# Side-chain chemistry of a minibinder against a fungal P-loop hydrolase

This site asks a binder to cover nonpolar side chains that lie among charged groups and open loop backbone. Tyrosine, leucine and proline offer surface to bury, but nearby polar groups need either water or a new partner. The target is a P-loop containing nucleoside triphosphate hydrolase protein from Glomeromycetes, possibly a single domain of it, and the binder is a helical miniprotein of 78 residues. All structures and binding effects described here are computed, not measured.

Target sequence: MRNLRQPSQKLEILSNFIIENYNKFRKKSNITNKPLIVGLNGIQGCGKTTIANELVKYLKATNDLSVVTCSIDDFLLTYKDQCKLAEKNFGNKLLEFRGQPGTHDILLGKQILQELCDVQKKYSDLHENVSIPSYDKSLNNGRGDRSPNWNVILPPIHIILIDGWCLGFNHLSSSKLKEAYDNASSCSALKSHPISHLEIINENLKQYEENWYPFLDIFICIEAEDINYVYQWRLEQEHNMKKTGKNGMSDEQVKSFIDRYMPSYELYLETLYNENFFSGNFKEIYGMHLKLLLNREREIIKVTLF

Starting binder sequence: MSDEEILEKLRRILGDEYEKVEEFFRKFVKYVAGRKLNREQKRFLIEILRKKFPKFANPELQSEEIIEQLVNAYRKQQ

Folding the sequences together gives this model.
């Protein structure tokens, strides 16, 4: 933190992207007090939490911008509701545990995002304060639960940075999902699941697209040159956590954990990495979506601005 | 400046707006729930008060020190 004079290449590129878009976002004569909402996608172990924390400190120190961070994991279903979801979908390993599309409280997330948009007005009128939920992954023997302790948000707030492993995934048409499934190799993570289970995940994504994605003003994604780096990167993260004295997973448990995410990576990363997130019905939205391509050492190979 | 002195200064400057500003501060100290304000949060509070209450634009009320003293004074009245 005290070496902010020499930001990493990643930090410099991402902060410049955010600052440029923040300045465009701000309007003098029709000033909205709404924070700029930045979506951040990255696979496990890619360093998204580290870079998010560095961005908070750097943007405050260099541009006097107050950044609040949260994760889509903060919007996960309660333990009770996750158990109900698993029971309703008995036999579907994609919905047995938290994480996959369908395991989040979509309406809660929508409500919190809307309250964050209104945070300065709610402050001015002294309505109930805005709080972000928190999820405690250690509860229920590691199955997690929503924490009773939420994080109160006090203005001024200029930027909201929201990260998620599946943030930005878009559902596939039925024909594209079938094509991806049929073309997958026999040893792919997709083939370890019935297509009907994948169809449920795919349908669940529509709720994120309809209720969360419209809040995103700009989008950042972090791509690994090889998706299989996720196994090594997450293992490194786990080993580093164990060095601090925390309990952790064995190497085999880390692999099993990552295997649960691989079906969605196989289905949704191609579109996420190769298409402008904002391309839908609006032309000329160039410059609102940035991608970093990283090698095995997490060094930048390529920067793409959509 | 004592709590009594700053509150009397506030009453003198605000005149007929004093009661509305007093009510704002009583609600505000509950809203922040004992949290200490950093420099930016104090500046933002000043900006909001100035916009809502014209007489709060008086230069004698525009410092972070005065705002901190006012918040602390009303916090003690809880």

Each step mutates the parent sequence, meaning the best binder so far, and is judged against it. Mutations always refer to the binder.

## Helix 2, helix 3 and the loops

Step 1 combines Lys27Trp with Glu40Ile and is predicted to be very harmful. In the parent sequence, Lys27 on helix 2 rests against target Leu126. Binder Glu40 on helix 3 forms a salt bridge with target Lys60, hydrogen bonds to Ser66 and touches Pro156, but also sits near the like charge of Asp64. The variant has no reliable placement on the target, so the damage cannot be traced to either mutation.

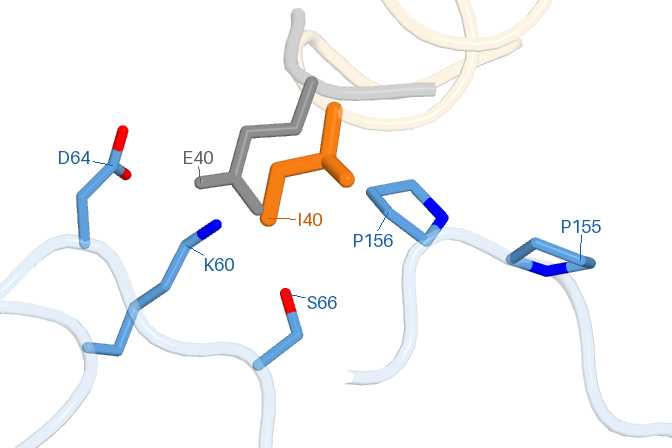
Glu40Ile is overlaid on the parent pose near target Lys60, Asp64, Ser66 and Pro156, with the old side chain gray, the new one orange and target residues blue. Only one of the repeated predictions is pictured each time, with dashes for its possible hydrogen bonds; some don't hold up in repeat predictions, and the text doesn't count them.

Step 2, Phe28Leu with Glu40Leu, is predicted to stabilize the complex. Binder Leu28 on helix 2 meets target Tyr123 and Leu126, as the phenylalanine does. Binder Leu40 gives up the salt bridge and hydrogen bond and lies against target Lys60, Asp64 and Pro156, plausibly relieving repulsion between acids. Elsewhere, binder Leu45 reaches target Tyr123, while binder Tyr31 loses its contact with target His127 and its backbone hydrogen bond to Asn129. Both mutations enter the parent sequence, their shares unresolved by this step.

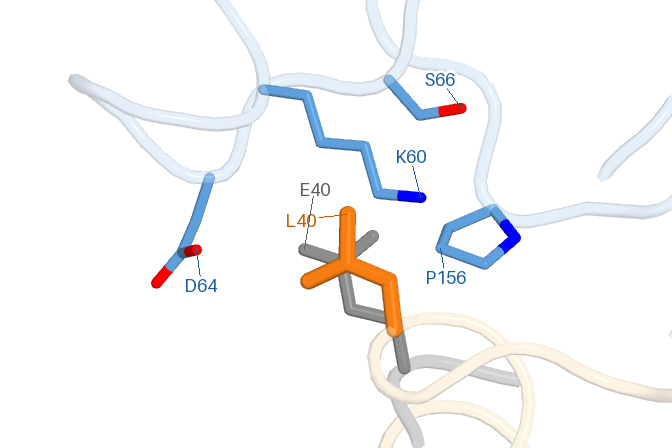
Glu40Leu is shown with target Lys60, Asp64, Ser66 and Pro156.

In step 3, Gly15Pro and Lys27Arg are predicted to destabilize the complex severely. Binder Gly15 occupies a loop with no lasting target contact, and binder Lys27 touches target Leu126. No dependable bound structure emerges. Arginine preserves the charge, whereas proline restricts a flexible backbone and might disturb the fold, but either could be responsible.

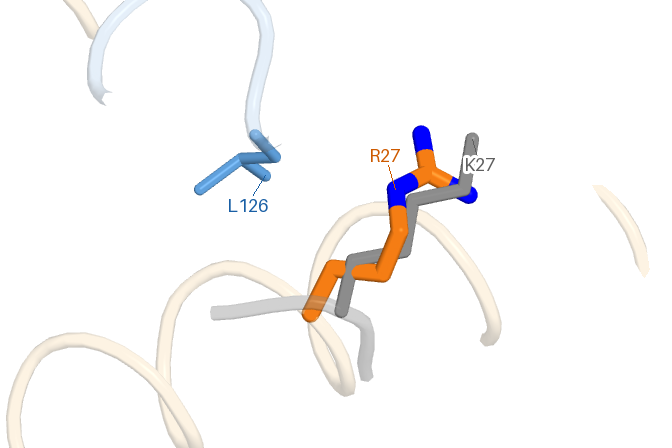
Lys27Arg is superimposed on the parent pose beside target Leu126.

Step 4 pairs Arg35Phe with Phe44Ser, a combination predicted to be very harmful. The binder's loop residue Arg35 lies along target Val152 and Leu154, and its helix 3 residue Phe44 fits among target Gln120, Tyr123, Pro155 and Pro156. A small, polar serine would probably leave that ring-rich surface uncovered. The variant's position is uncertain, however, and losing the arginine may also matter.

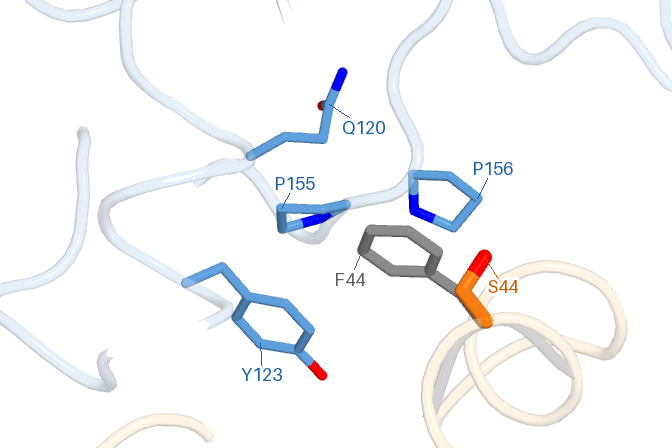
Phe44Ser is laid onto the parent pose among target Gln120, Tyr123, Pro155 and Pro156.

## Around target Lys60, Asp64 and Pro156

Step 5 introduces Asn38Asp and Ala73Val, and the pair is predicted to be helpful. In the binder loop before helix 3, Asn38 only grazes target Lys60, whereas Asp38 forms a salt bridge with it. The lysine thus regains an acidic partner from a different position. Binder residue 73 on helix 4 has no persistent target contact in either form, so the bridge is the likelier explanation, though it is not tested alone. Both mutations are carried forward.

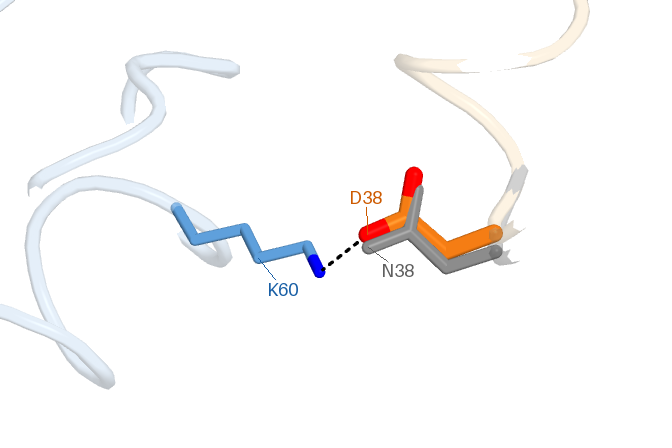
Asn38Asp appears next to target Lys60.

Step 6, the reversion Leu40Glu, is predicted to destabilize the complex. The leucine's packing against target Lys60, Asp64 and Pro156 disappears, leaving a carboxylate near Asp64, and the salt bridge from binder Arg43 to that aspartate is lost too. The glutamate does not recover its earlier bridge to target Lys60. This single mutation isolates a preference for leucine over glutamate in this background, probably reflecting both packing and charge.

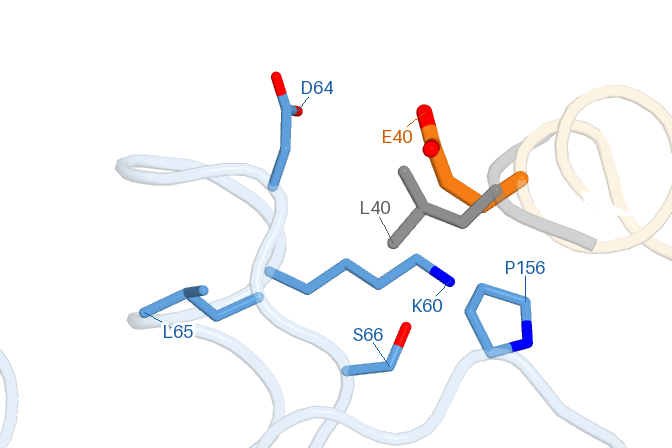
Leu40Glu is drawn with target Lys60, Asp64, Leu65, Ser66 and Pro156.

For step 7, Leu40Phe with Arg43Ile is predicted to be strongly harmful. Binder Phe40 still touches target Lys60 and Asp64 but misses Pro156. Further along helix 3, Ile43 cannot replace the arginine's salt bridge to target Asp64 and finds no steady partner. Trading a charge pair for nonpolar bulk seems a poor match to this polar edge, although the two effects cannot be separated.

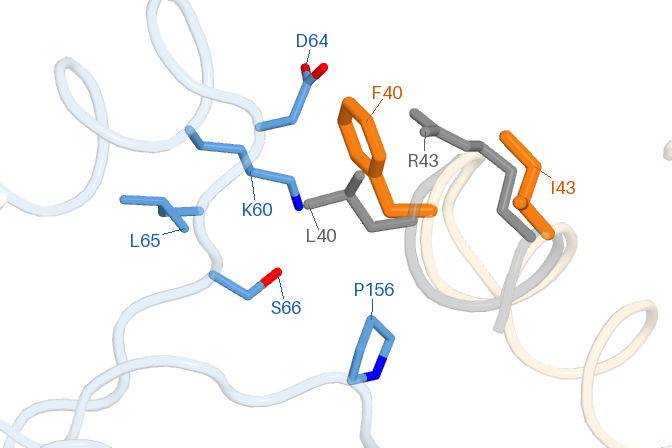
Leu40Phe and Arg43Ile are shown near target Lys60, Asp64, Ser66 and Pro156.

Step 8 makes Phe24Arg and Leu40Met, which are predicted to destabilize the complex greatly. In the parent sequence, Phe24 on helix 2 covers target Leu126, and Leu40 spans target Lys60, Asp64 and Pro156. The variant cannot be placed with confidence. Putting a charge against a leucine looks more disruptive than swapping nonpolar chains, but the methionine may contribute.

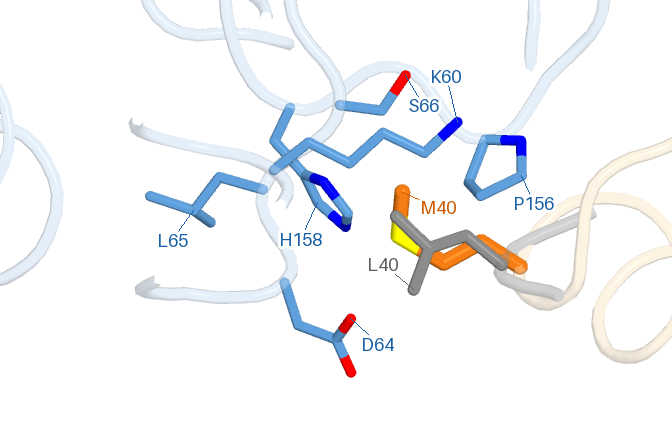
Leu40Met is pictured with target Lys60, Asp64, Ser66, Pro156 and His158.

Phe24Lys and Phe44Met, in step 9, are predicted to be very harmful. They remove the binder's aromatic rings from target Leu126 and from the surface around target Tyr123, Pro155 and Pro156. No trustworthy bound arrangement remains to inspect. Flexible chains may be poor substitutes for broad, rigid rings at one or both positions.

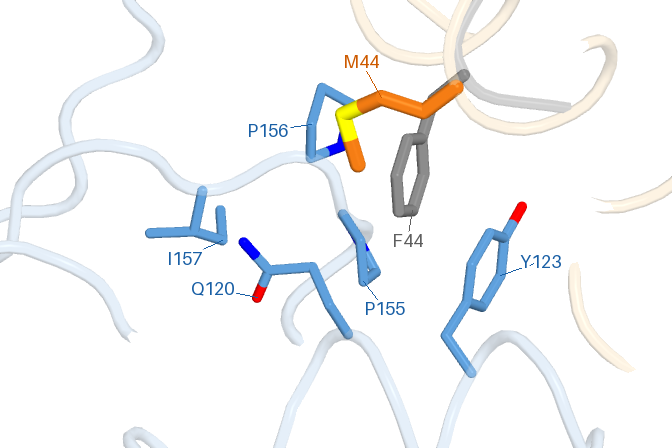
Phe44Met is overlaid on the parent pose with target Gln120, Tyr123, Pro155, Pro156 and Ile157.

## The target loop from Leu126 to Asn129 and its neighbours

Step 10 is Tyr31Arg, which is predicted to stabilize the complex. On binder helix 2, the tyrosine lies against target Tyr123, Leu126, Asn129 and Leu154. The arginine instead follows target His127, Glu128 and Asn129, hydrogen bonds to the backbone of Leu126 and His127, and restores the backbone hydrogen bond to Asn129. A guanidinium group donates hydrogen bonds in several directions, which probably suits the exposed carbonyls of a loop. The gain belongs to this mutation alone, and Arg31 joins the parent sequence.

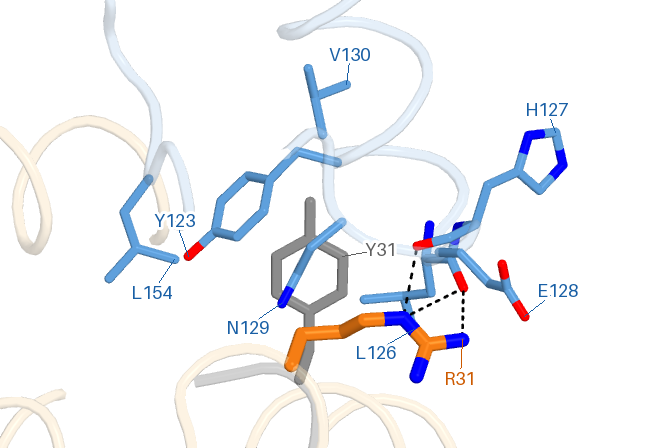
Tyr31Arg is shown with target Tyr123, Leu126, His127, Glu128, Asn129 and Leu154.

In step 11, Arg31Lys plus Leu40Ala is predicted to be highly harmful. Binder Lys31 hydrogen bonds to target Asn129 and the His127 backbone, but loses the bond to the Leu126 backbone and the contact with Glu128. Binder Ala40 reaches only target Pro156, no longer Lys60 or Asp64. Separate parts of the interface thin out together, and either loss could account for the result.

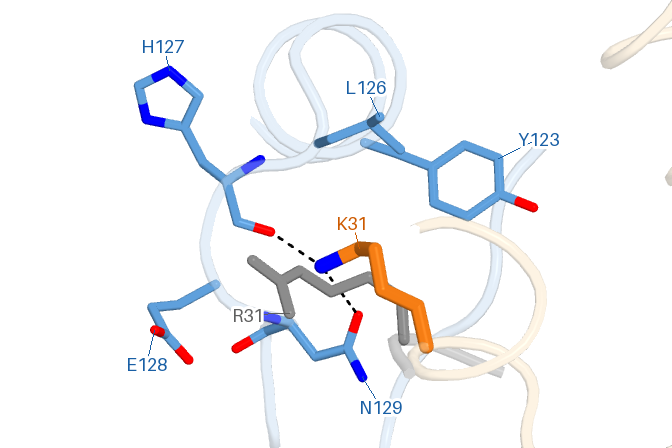
Arg31Lys is drawn beside target Tyr123 and the loop from Leu126 to Asn129.

Step 12 brings Phe24Leu and Phe44Ile and is predicted to destabilize the complex sharply. The parent's phenylalanines cover target Leu126 and the patch around target Tyr123 and Pro155, while the variant has no well-defined binding position. Both replacements are nonpolar, which suggests that at least one site needs the size or flat shape of a ring as well as hydrophobicity.

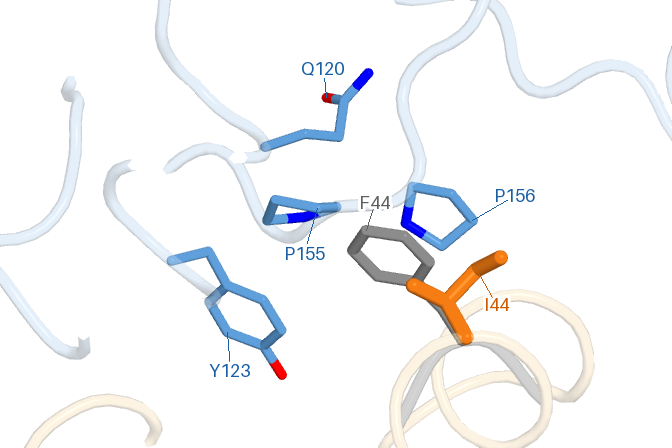
Phe44Ile is superimposed on the parent pose among target Gln120, Tyr123, Pro155 and Pro156.

Step 13, Phe24Trp with Arg35Lys, is predicted to be harmful. Binder Trp24 keeps the contact with target Leu126, but Lys35 merely brushes target Val152, where the arginine covers both Val152 and Leu154. A new contact between binder Leu40 and target Ser66 does not compensate. The reduced loop packing is the visible loss, though the larger ring may carry its own cost.

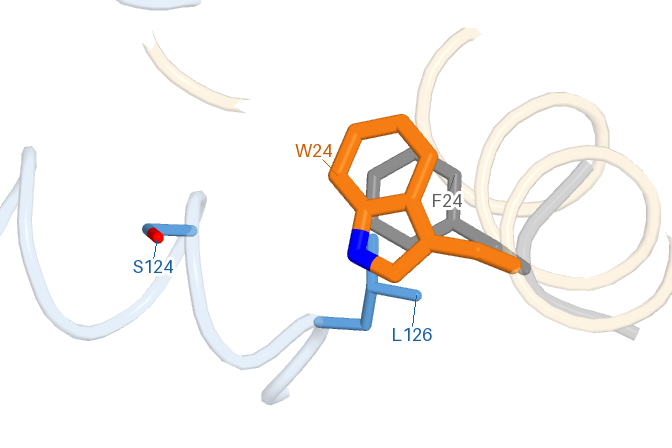
Phe24Trp appears with target Ser124 and Leu126.

Together, Arg31Lys and Arg35Lys in step 14 are predicted to be very harmful. Binder Lys31 again lacks the hydrogen bond to the target Leu126 backbone. Binder Lys35 trades packing against target Val152 and Leu154 for a hydrogen bond to the Val152 backbone, and binder Leu28 parts from target Leu126. Since net charge is unchanged, arginine's reach and flat, bond-donating tip probably matter at one or both positions.

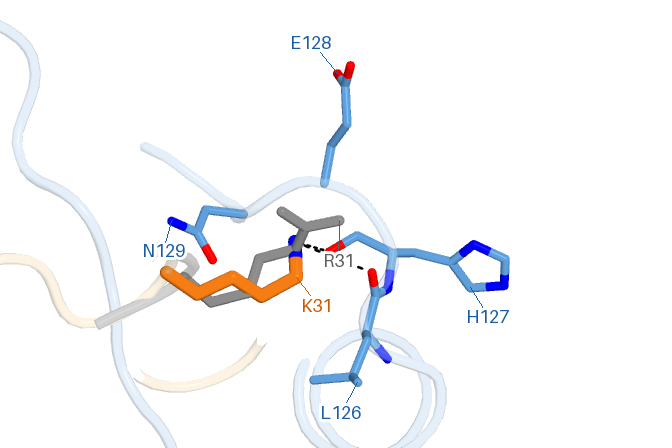
Arg31Lys is shown against target Leu126, His127, Glu128 and Asn129.

## The target helix end at Tyr123, Ser124 and Asp125

Step 15 combines Phe24Tyr and Lys27Met and is predicted to destabilize the complex. Both new side chains stay against target Leu126, and binder Tyr24 also touches target Ser124 and hydrogen bonds to its backbone. Binder Leu40 gains target Ser66, while binder Leu45 loses target Tyr123. These contacts do not readily explain the outcome. In general, a new hydrogen bond need not repay the cost of stripping water from its partners.

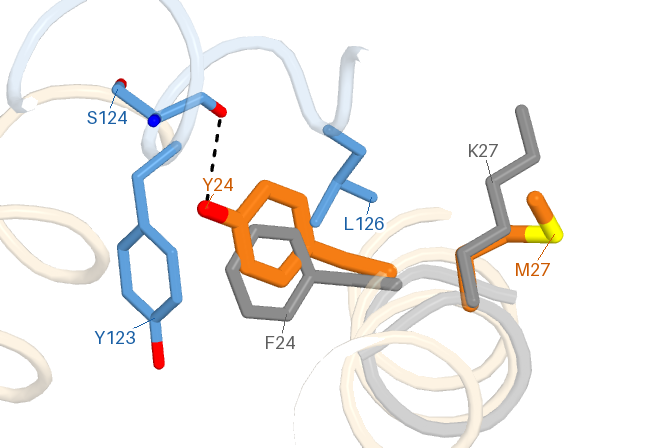
Phe24Tyr and Lys27Met are pictured with target Tyr123, Ser124 and Leu126.

In step 16, Gln41Val and Lys52Asn are predicted to be severely harmful. On helix 3 of the parent sequence, Gln41 touches target Pro156. Binder Lys52 lies against target Ser124, hydrogen bonds to its backbone and forms a salt bridge with Asp125. A short, neutral asparagine cannot keep that bridge, and valine tends to be less favorable in a helix, but without a credible bound structure both explanations are tentative.

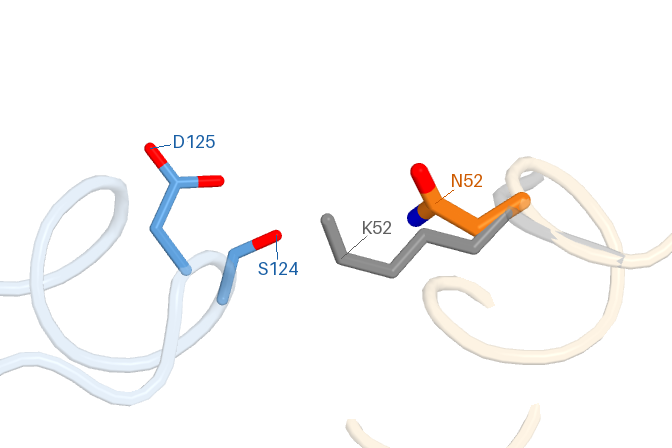
Lys52Asn is laid onto the parent pose near target Ser124 and Asp125.

Step 17, Val32Met, is predicted to destabilize the complex strongly. Val32 on binder helix 2 only skims target Tyr123 and Leu154, and methionine holds no steady target contact. Other binder residues lose partners: Leu28 leaves target Leu126, Arg31 stops packing against target His127, and Leu45 leaves target Tyr123. The longer chain may shift how the helices sit, which would explain why so lightly engaged a position matters so much.

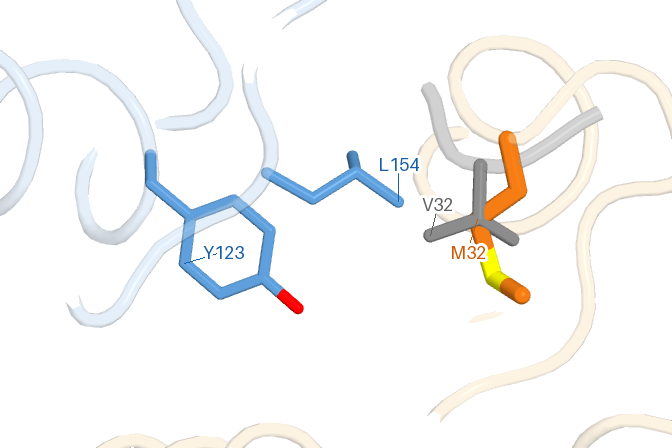
Val32Met is drawn with target Tyr123 and Leu154.

## The whole interface

The best design is the parent sequence established in step 10, carrying Phe28Leu, Tyr31Arg, Asn38Asp, Glu40Leu and Ala73Val. Together these are predicted to stabilize the complex greatly relative to the start, and the interface is modelled with confidence.

Final binder sequence: MSDEEILEKLRRILGDEYEKVEEFFRKLVKRVAGRKLDRLQKRFLIEILRKKFPKFANPELQSEEIIEQLVNVYRKQQ

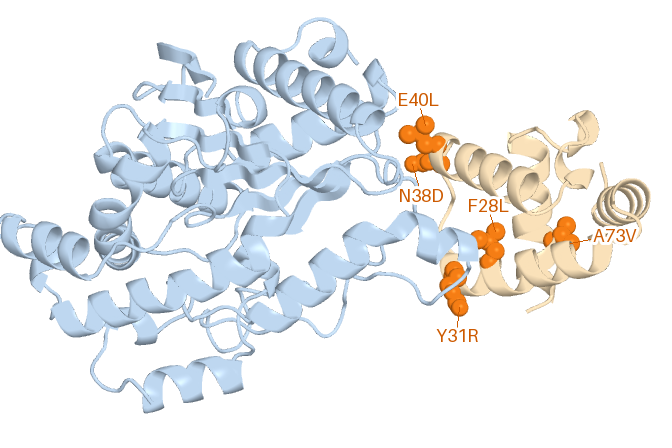
The final complex has the target in pale blue and the binder in pale orange, with side chains that differ from the start as orange spheres.

The predictions favor a nonpolar centre. Binder Phe44 covers target Tyr123 and the neighbouring prolines, binder Phe24 covers target Leu126, and the binder's Leu28, Leu45 and Ile48 complete the patch, with Lys27 alongside and a compact valine at position 32. Every variant replacing Phe24, Lys27 or Phe44 fares worse, although each also carries a second mutation.

Around that centre, the predictions favor side chains matched to their local partners. On the binder, these are Arg31 for the backbone of the target's Leu126 loop, Arg35 along target Val152 and Leu154, and an uncharged leucine at position 40. Binder Asp38, Arg43 and Lys52 supply opposite charges to target Lys60, Asp64 and Asp125, respectively. The clearest things to avoid are glutamate at binder position 40 and methionine at 32. Paired mutations also argue against exchanging Arg31 or Arg35 for lysine, giving up the salt bridges of helix 3, or assuming that any nonpolar side chain can stand in for another.